# Editing a minibinder against a DUF3052 domain-containing protein

The target was a DUF3052 domain-containing protein from Bacteroidota.

Target sequence: MSEKSIAQRLFIKPGYRVALIGAPDNFIDQIGDLPEKVIITRSVGKTTNIVQAFVENKEKLIDFLDNLFKENKELIIWIAYPKGTSKIKTSINRDSISKIALENYGMKSVAMISIDEKWASIRFKFI

Starting binder: MMAELRRLYDRFDREVRARFPEARDFLDAGDDLVRVLEAGEFRGRPTYRQLDEIENEYAALIQENPALEDYFPQAFRIFSLAERIIRERDAQ

Modelled complex:
């Protein structure tokens, strides 16, 4: 089967404004070819189409969720976390992230992807 | 744990296949992973990669047909249980 790029897996489309929060230094290279007129930012704004946050632990997860811009209902929200096979020491995983997002922030998980051997990402929507 | 995985997968396969013929290859790949795990196999990174590919294929199906989001809670349980089984074998 052909592999999709990380940009394709994240639903990045032409003209999108994409916010990267806490991304590893090499993530821009990993994304692959971006569609035309995509703008990468370091923070979420009212015109942001997609946010991809990287959270290594519960503190960073909560920081991200507390500052998330809830008035943008069209925002595509991806939260990346270390896989169980990564060498990153952490107490969060796919189950705990999904539970916290749902119970404390009213967000349901609706898709998930593997970014690489270190990171997976879950897409959330506000209920 | 294996009996639960097989049971969850068969239900998911039946429901998704009945409504989404385009999911056939994805569902066949998922069944292949379950068979690998039923055989007691762990091949290191290739086994993890097999699960990763299945997760990515489902996300691609959802992108093409958003109605498949309705089945994500079932898929999430299946993927999480499969990952747990793989990790337990890795730790042996």
């Amino acid at each position: 089967m052909s592999e999709k790029s990380i940009a394709q897996r994240l639903f990045i489309k032409p003209g999108y404004r994409v916010a990267l929060i806490g991304a590893p230094d090499n993530f821009i290279d990993q994304i692959g070819d971006l569609p035309e007129k995509v703008i990468i930012t370091r923070s979420v704004g009212k015109t942001t189409n997609i946010v991809q946050a990287f959270v290594e632990n519960k503190e960073k997860l909560i920081d991200f969720l507390d500052n998330l811009f809830k008035e943008n209902k069209e925002l595509i929200i991806w939260i990346a976390y270390p896989k169980g096979t990564s060498k990153i020491k952490t107490s969060i995983n796919r189950d705990s992230i999904s539970k916290i997002a749902l119970e404390n922030y009213g967000m349901k998980s609706v898709a998930m992807i593997s970014i690489d051997e270190k990171w997976a990402s879950i897409r959330f929507k506000f209920i | 744990m294996m009996a639960e995985l097989r049971r969850l997968y068969d239900r998911f396969d039946r429901e998704v296949r009945a409504r989404f013929p385009e999911a056939r290859d994805f569902l066949d790949a998922g069944d292949d992973l379950v068979r690998v795990l039923e055989a007691g196999e762990f091949r290191g990174r290739p086994t993890y990669r097999q699960l990763d590919e299945i997760e990515n294929e489902y996300a691609a199906l959802i992108q093409e047909n958003p109605a498949l989001e309705d089945y994500f809670p079932q898929a999430f349980r299946i993927f999480s249980l499969a990952e747990r089984i793989i990790r337990e074998r890795d730790a042996q």

Every structure and every effect on binding described here is a computational prediction, and none was measured.

## Across helices 3 and 4

Step 1 made the edits E57D, I62L, E69M and F72N in the starting binder, and the result was a large predicted loss of affinity. Let us begin with F72, on the binder's helix 4, whose ring had lain across target S109, V110, A111 and M112. Asparagine traded that broad packing for hydrogen bonds to S109. Nearby, M69 still touched target V110, but without a charge it gave up the salt bridges to R123 and K125.

On helix 3, the shorter D57 let go of target M1, while L62 kept the contact with A111. The whole pose shifted, and binder Y48, D52 and N56 lost contacts too. No single edit could be blamed, and the starting design remained the parent, the best design so far, on which the next step was built.

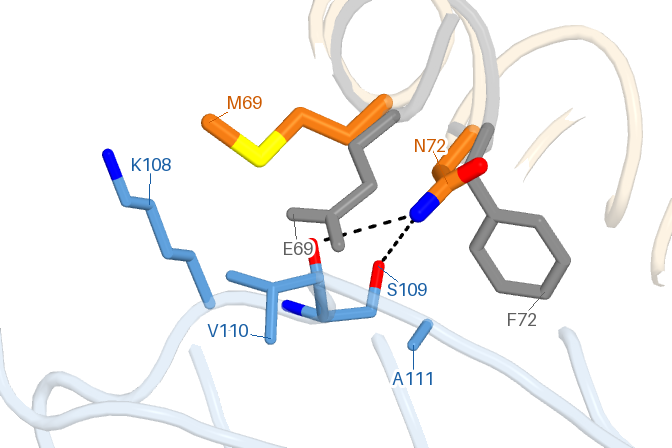
F72N and E69M near target K108, S109, V110 and A111, with the old binder laid onto the new pose, old side chains in gray, new ones in orange and target residues in blue. In every panel, a dashed line is a polar contact in that particular model; only those that persist from model to model count as bonds in the text.

Step 2 combined R45N, E55L, A60S and Q63H, all on helix 3, and was expected to reduce affinity. L55 packed against target M112, at the price of the salt bridge that E55 had made with R94. N45 lost a glancing contact with target E117, S60 added a hydrogen bond to K4, and H63 stayed against F11.

Over on helix 4, binder F76 left target M112 and picked up D95, and binder S80 formed a hydrogen bond to R94. The new contacts may not have repaid the lost salt bridge and ring packing, though the edits were not tested separately. The parent stayed as it was.

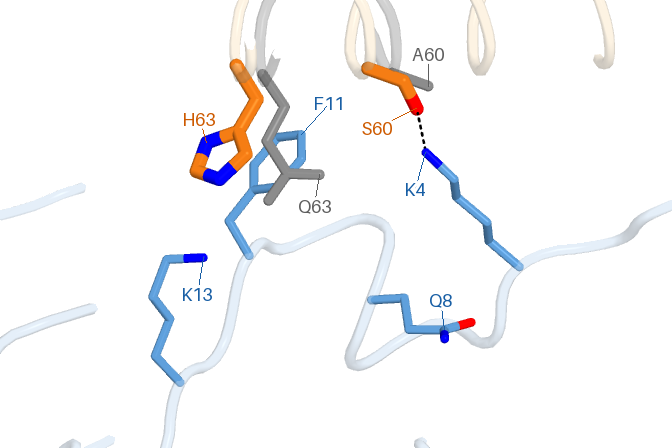
Q63H and A60S with target K4, Q8, F11 and K13.

## Along helix 4

Step 3, P66E, brought a predicted gain and became the parent. Neither proline nor glutamate made steady contact with the target from this helix 4 position, so the contacts did not explain the result. Glutamate allows more backbone freedom and adds a surface charge, and either might have acted indirectly.

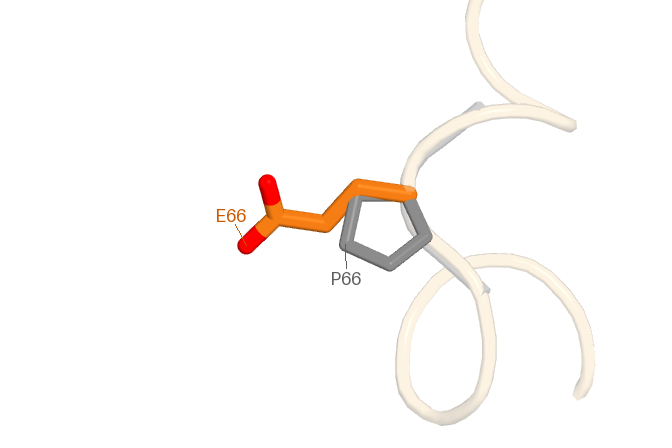
P66E, with no target residue close enough to be drawn.

In step 4, F72R produced a large predicted loss, and the complex no longer had a pose that could be trusted. Here we had position 72 on its own. Phenylalanine had offered a flat, nonpolar face to the target strand from S109 to M112, whereas arginine brought a flexible chain and a charge that is costly to bury. Together with the asparagine of step 1, this suggested that the site needed hydrophobic bulk. F72 was kept.

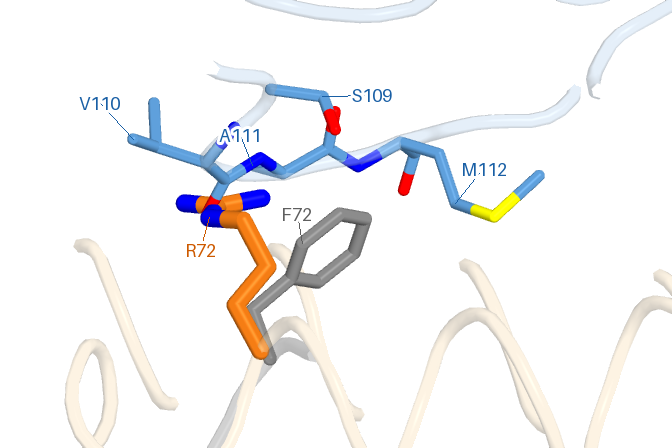
F72R beside target S109, V110, A111 and M112, with the variant laid onto the earlier design's pose.

Step 5 introduced F79H, which was expected to enhance affinity and was carried forward. The phenylalanine had packed against target M112, but the smaller, more polar histidine only grazed R94. Around it, binder F76 settled against target S98 and binder S80 against R94, while binder E69 lost its salt bridge to R123. Since the edited residue itself made less contact, any benefit may have come from how its neighbors sat.

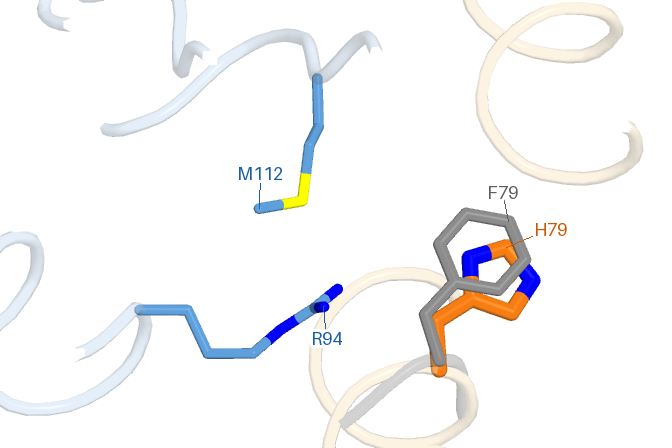
F79H with target R94 and M112.

For step 6, F76L, the outcome was a predicted loss. Binder F76 had spanned target R94, S98 and M112, and leucine reached only R94. Binder S80 also came away from R94, although binder E83 gained a salt bridge there and I62 packed against target A111. Leucine is hydrophobic too, so greasiness alone was apparently not enough, and the reach of the ring probably mattered. The parent kept F76.

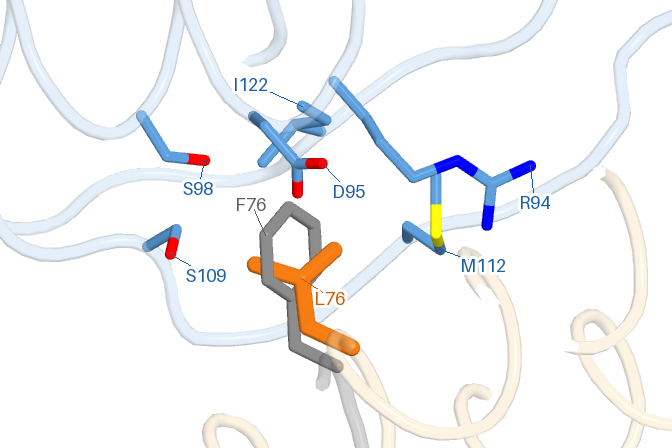
F76L among target R94, D95, S98, S109, M112 and I122.

Step 7, R89L, left the predicted affinity essentially unchanged. This position, near the end of helix 4, had no lasting contact with the target as either arginine or leucine, which fitted its tolerance of such a different side chain. The edit was not adopted at this step.

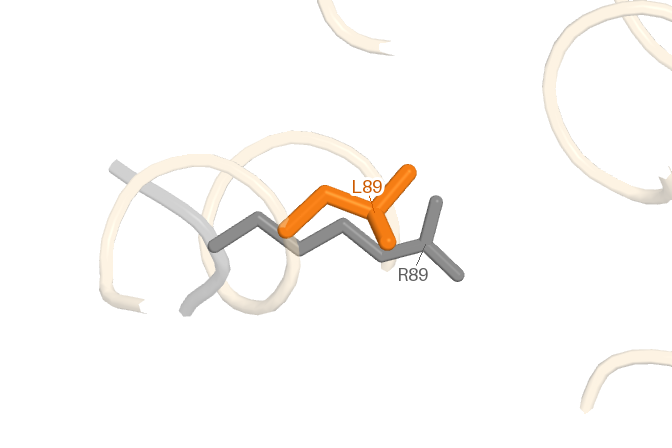
R89L, with no target residue near enough to appear.

## Helix 3 and the edges of the interface

Step 8 brought together D52T, I62L, Q63N and H79L, and was expected to reduce affinity sharply. No reliable pose emerged, so we could only ask what had been taken away. Binder D52 had formed a salt bridge with target K83 and packed against S114, and threonine could not supply that charge. Binder Q63 had rested on target F11, which the shorter asparagine might not reach. I62 had only brushed target V110 and A111, as H79 had R94. The salt bridge was a plausible suspect, but nothing isolated it, and the set was dropped.

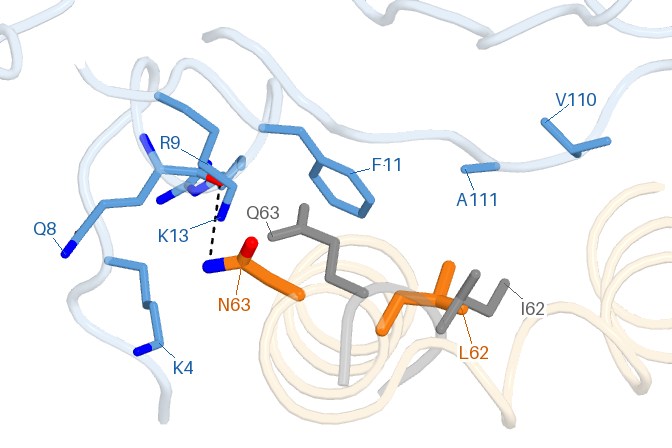
Q63N and I62L with target K4, Q8, R9, F11, K13, V110 and A111.

A predicted loss followed I86Q in step 9. Neither side chain held on to the target from this spot on helix 4, yet contacts changed elsewhere. Binder E69 recovered its salt bridge to target R123 and H79 packed against M112, while S80 stopped packing against R94. These shifts gave no clear explanation. Isoleucine may have helped the binder's own packing, and it stayed.

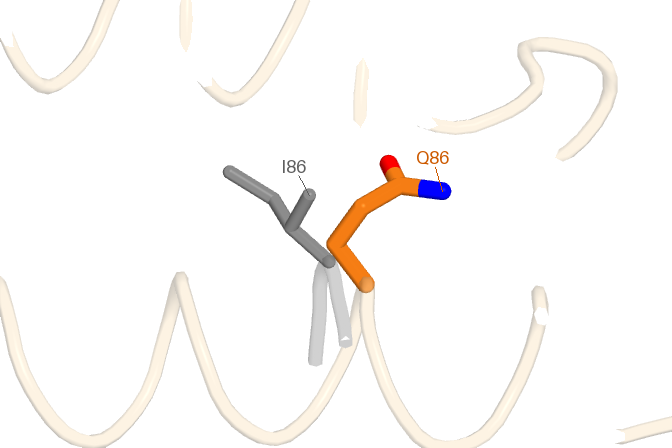
I86Q, with no target residue within drawing range.

Step 10 was Y48W, and it made no appreciable difference to predicted affinity. Tyrosine, on helix 3, had packed against target T85, and tryptophan did the same. The larger ring found no new partner, so either aromatic residue seemed to serve. The parent retained tyrosine.

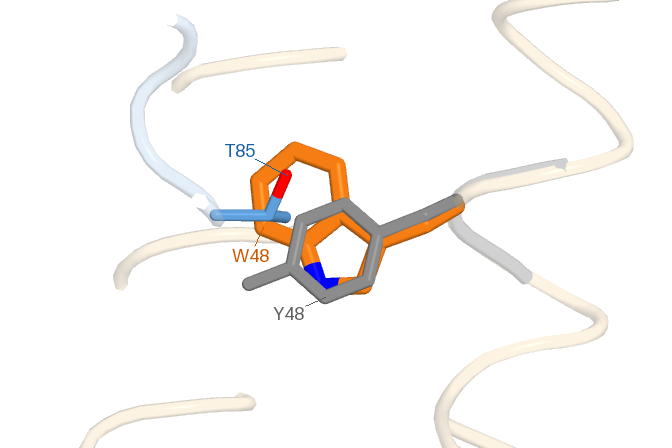
Y48W beside target T85.

With R45H, E57Y, A59N and E69Y, step 11 gave a large predicted loss. Notice how good the contacts looked. H45 still packed against target E117, and Y57 against M1. Where A59 had just skimmed target M112 and I113, N59 packed against I113 and hydrogen-bonded to the backbone of R9. Binder E55 and Q63 gained backbone hydrogen bonds as well, to target S114 and Q8 respectively.

However, Y69, while keeping target V110, replaced the salt bridge to K125 with a hydrogen bond to R123. Binder F76 lost target M112, and S80 lost its packing against R94. As in step 1, removing the charge at 69 accompanied a large predicted loss, but both times other edits came with it. None of these edits was kept.

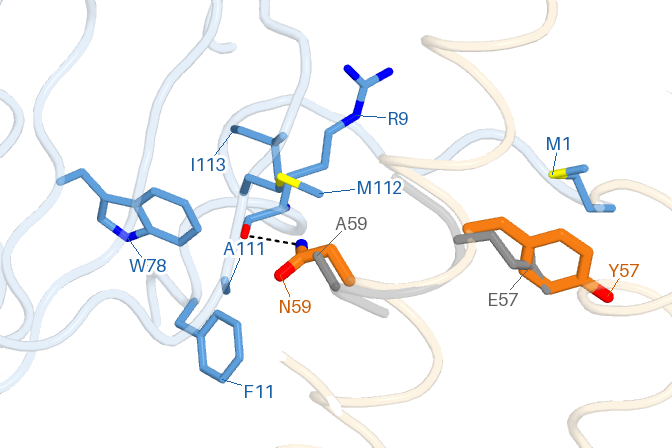
A59N and E57Y with target M1, R9, F11, W78, A111, M112 and I113.

Step 12 returned to position 48 with Y48L, an edit expected to reduce affinity. Leucine hardly reached target T85, where both tyrosine and tryptophan had packed. Farther away, binder S80 lost its hydrogen bond to target R94 and binder E83 gained a salt bridge to it. Taken together, the variants at 48 suggested that this edge needed a large, flat side chain, and Y48 remained.

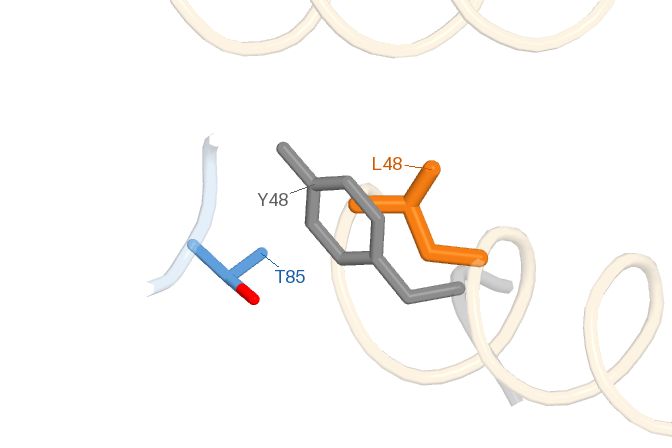
Y48L beside target T85.

Step 13 carried D52Y, N56D, E64A and F76L, and the predicted loss was large. Y52 packed against target K83 and S114 but could not form the salt bridge. D56 kept the hydrogen bond to the backbone of target S114, packed against I113 and added a salt bridge to R9. A64 gave up a faint contact with target K4, and binder A60 lost K4 as well.

L76 again held only target R94, and although binder H79 moved against M112 and hydrogen-bonded to R94, binder S80 lost its own bond to R94. F76L alone had been unfavorable in step 6, so it probably contributed, with the missing charge at 52 perhaps adding to the cost. The parent was unchanged.

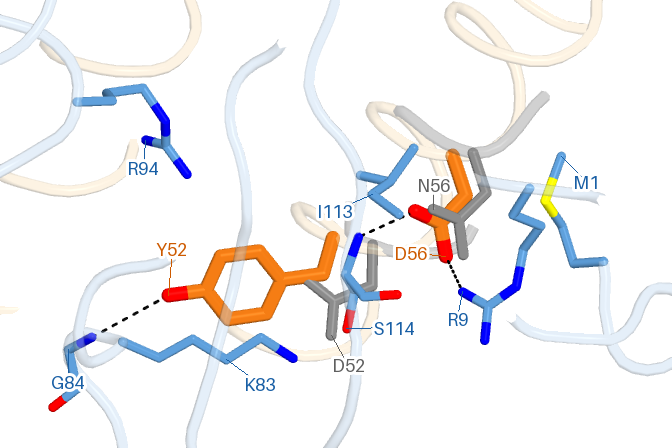
N56D and D52Y with target M1, R9, K83, G84, R94, I113 and S114.

The edits of step 14, R49A, N56V, A60Y and S80Y, were expected to reduce affinity greatly, and they left the placement of the binder uncertain. In the parent, N56 had packed against target R9 and S114 and hydrogen-bonded to the S114 backbone, a bond that a valine side chain cannot make. The small A60 and S80 had sat against target K4 and R94 respectively, where tyrosines may have been too bulky. R49 had only a marginal contact with target E117. Without a dependable structure, these explanations remained guesses, and the edits were discarded.

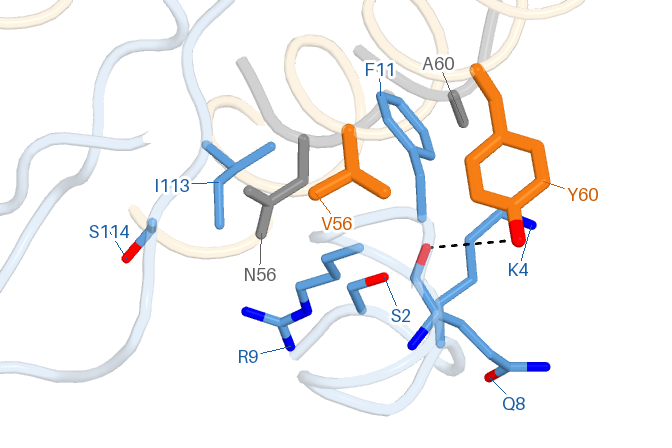
N56V and A60Y with target S2, K4, Q8, R9, F11, I113 and S114.

## Facing target R94 and the G84 end of the site

Step 15, F76P, led to a large predicted loss. Proline touched target V110 instead of R94, S98 and M112. The effect spread to binder F72, which lost target S109, V110 and A111, and a new salt bridge from binder E83 to R94 did not compensate. Proline lacks a backbone NH and tends to bend a helix, which could explain why it fared worse than leucine: it probably disturbed the helix carrying both rings. F76 stayed.

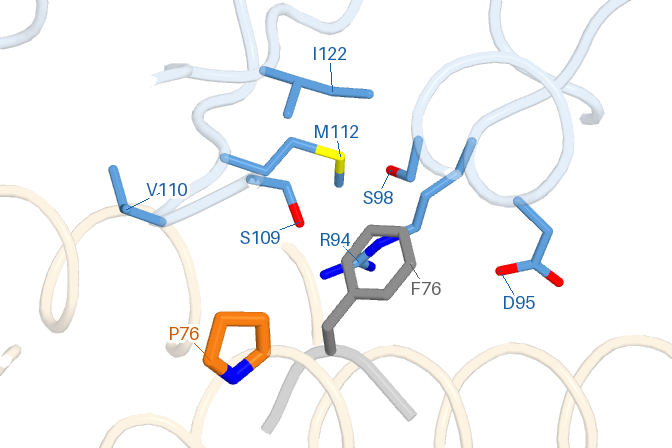
F76P among target R94, D95, S98, S109, V110, M112 and I122.

In step 16, S80E was expected to reduce affinity. Serine had packed against target R94 and hydrogen-bonded to it. An acid next to an arginine might sound attractive, but the longer glutamate ended up close to target D95, another negative charge. Binder E55 also lost its salt bridge to R94, while gaining a contact with I113, and binder D52 and F76 added hydrogen bonds to target S114 and R94. Repulsion and the broken salt bridge likely outweighed those additions, and serine was retained.

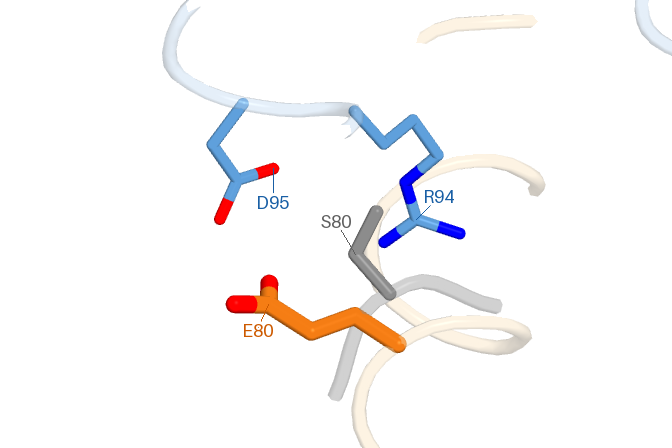
S80E with target R94 and D95.

Step 17 combined I54L, H79F, R87L and R89L for a predicted gain, and became the parent. Binder R87 had packed against target G84 and hydrogen-bonded to its backbone. Leucine gave up that bond but covered both G84 and T85, and it removed a positive charge near the target's own K87. F79 returned to target M112, while L54 and L89 made no steady target contact. Elsewhere, binder Q63 gained a hydrogen bond to the backbone of target Q8, and binder E83 packed against R94 and formed a salt bridge with it, as S80 lost its hydrogen bond there.

Which edit mattered? R89L alone had been neutral, and histidine had been favored over phenylalanine at 79 in step 5. That made R87L an appealing candidate, but the credit belonged to the combination.

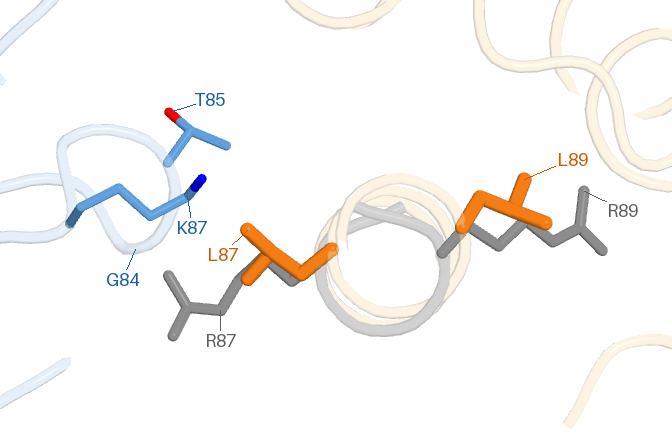
R87L and R89L with target G84, T85 and K87.

## The whole interface

The design from step 17 was the best overall, with a confidently modelled interface and a large predicted gain over the start. It carried I54L, P66E, R87L and R89L, with position 79 back at its original phenylalanine. Of the changed residues, only L87 steadily touched the target.

Final binder: MMAELRRLYDRFDREVRARFPEARDFLDAGDDLVRVLEAGEFRGRPTYRQLDELENEYAALIQENEALEDYFPQAFRIFSLAERIILELDAQ

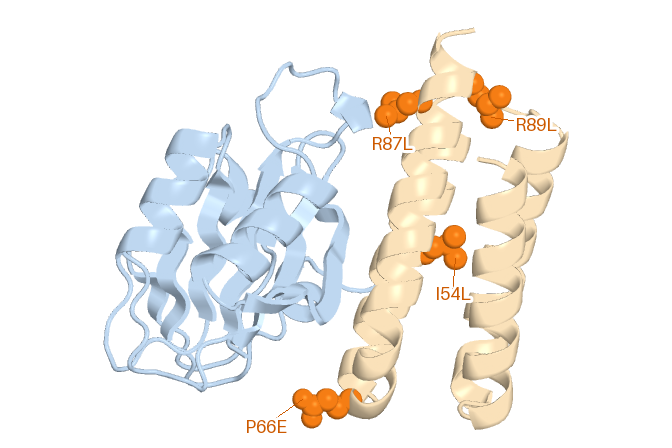
The whole final complex, with the target in pale blue, the binder in pale orange and the side chains that differ from the start as orange spheres.

## What this target wants

The predictions favored aromatic rings at binder positions 72 and 76, on an unbroken helix 4. F72 covered the target strand from S109 to M112, and F76 reached target R94, S98, M112 and I122. They also favored an aromatic residue at 48 against target T85, and a small, uncharged one at 80 beside target R94 and D95. Position 79 accepted histidine or phenylalanine depending on context, and leucine at 87 suited target G84 and T85 as part of a combination.

Around this core, the favored design met the target's positive charges with acids: binder D52 with K83, E55 and E83 with R94, E69 with K125, and D90 with K87. Binder R45 paired with target E117, N56 and Q63 hydrogen-bonded to the target backbone, and A60 sat against K4. Support for these came from the modelled structure and from grouped edits, so it was less direct.

The predictions argued against a charged or small polar residue at 72, leucine or proline at 76, leucine at 48, and an acid at 80 next to target D95. They also advised care away from the interface, where glutamate was favored over proline at 66 and isoleucine over glutamine at 86 without either position holding the target.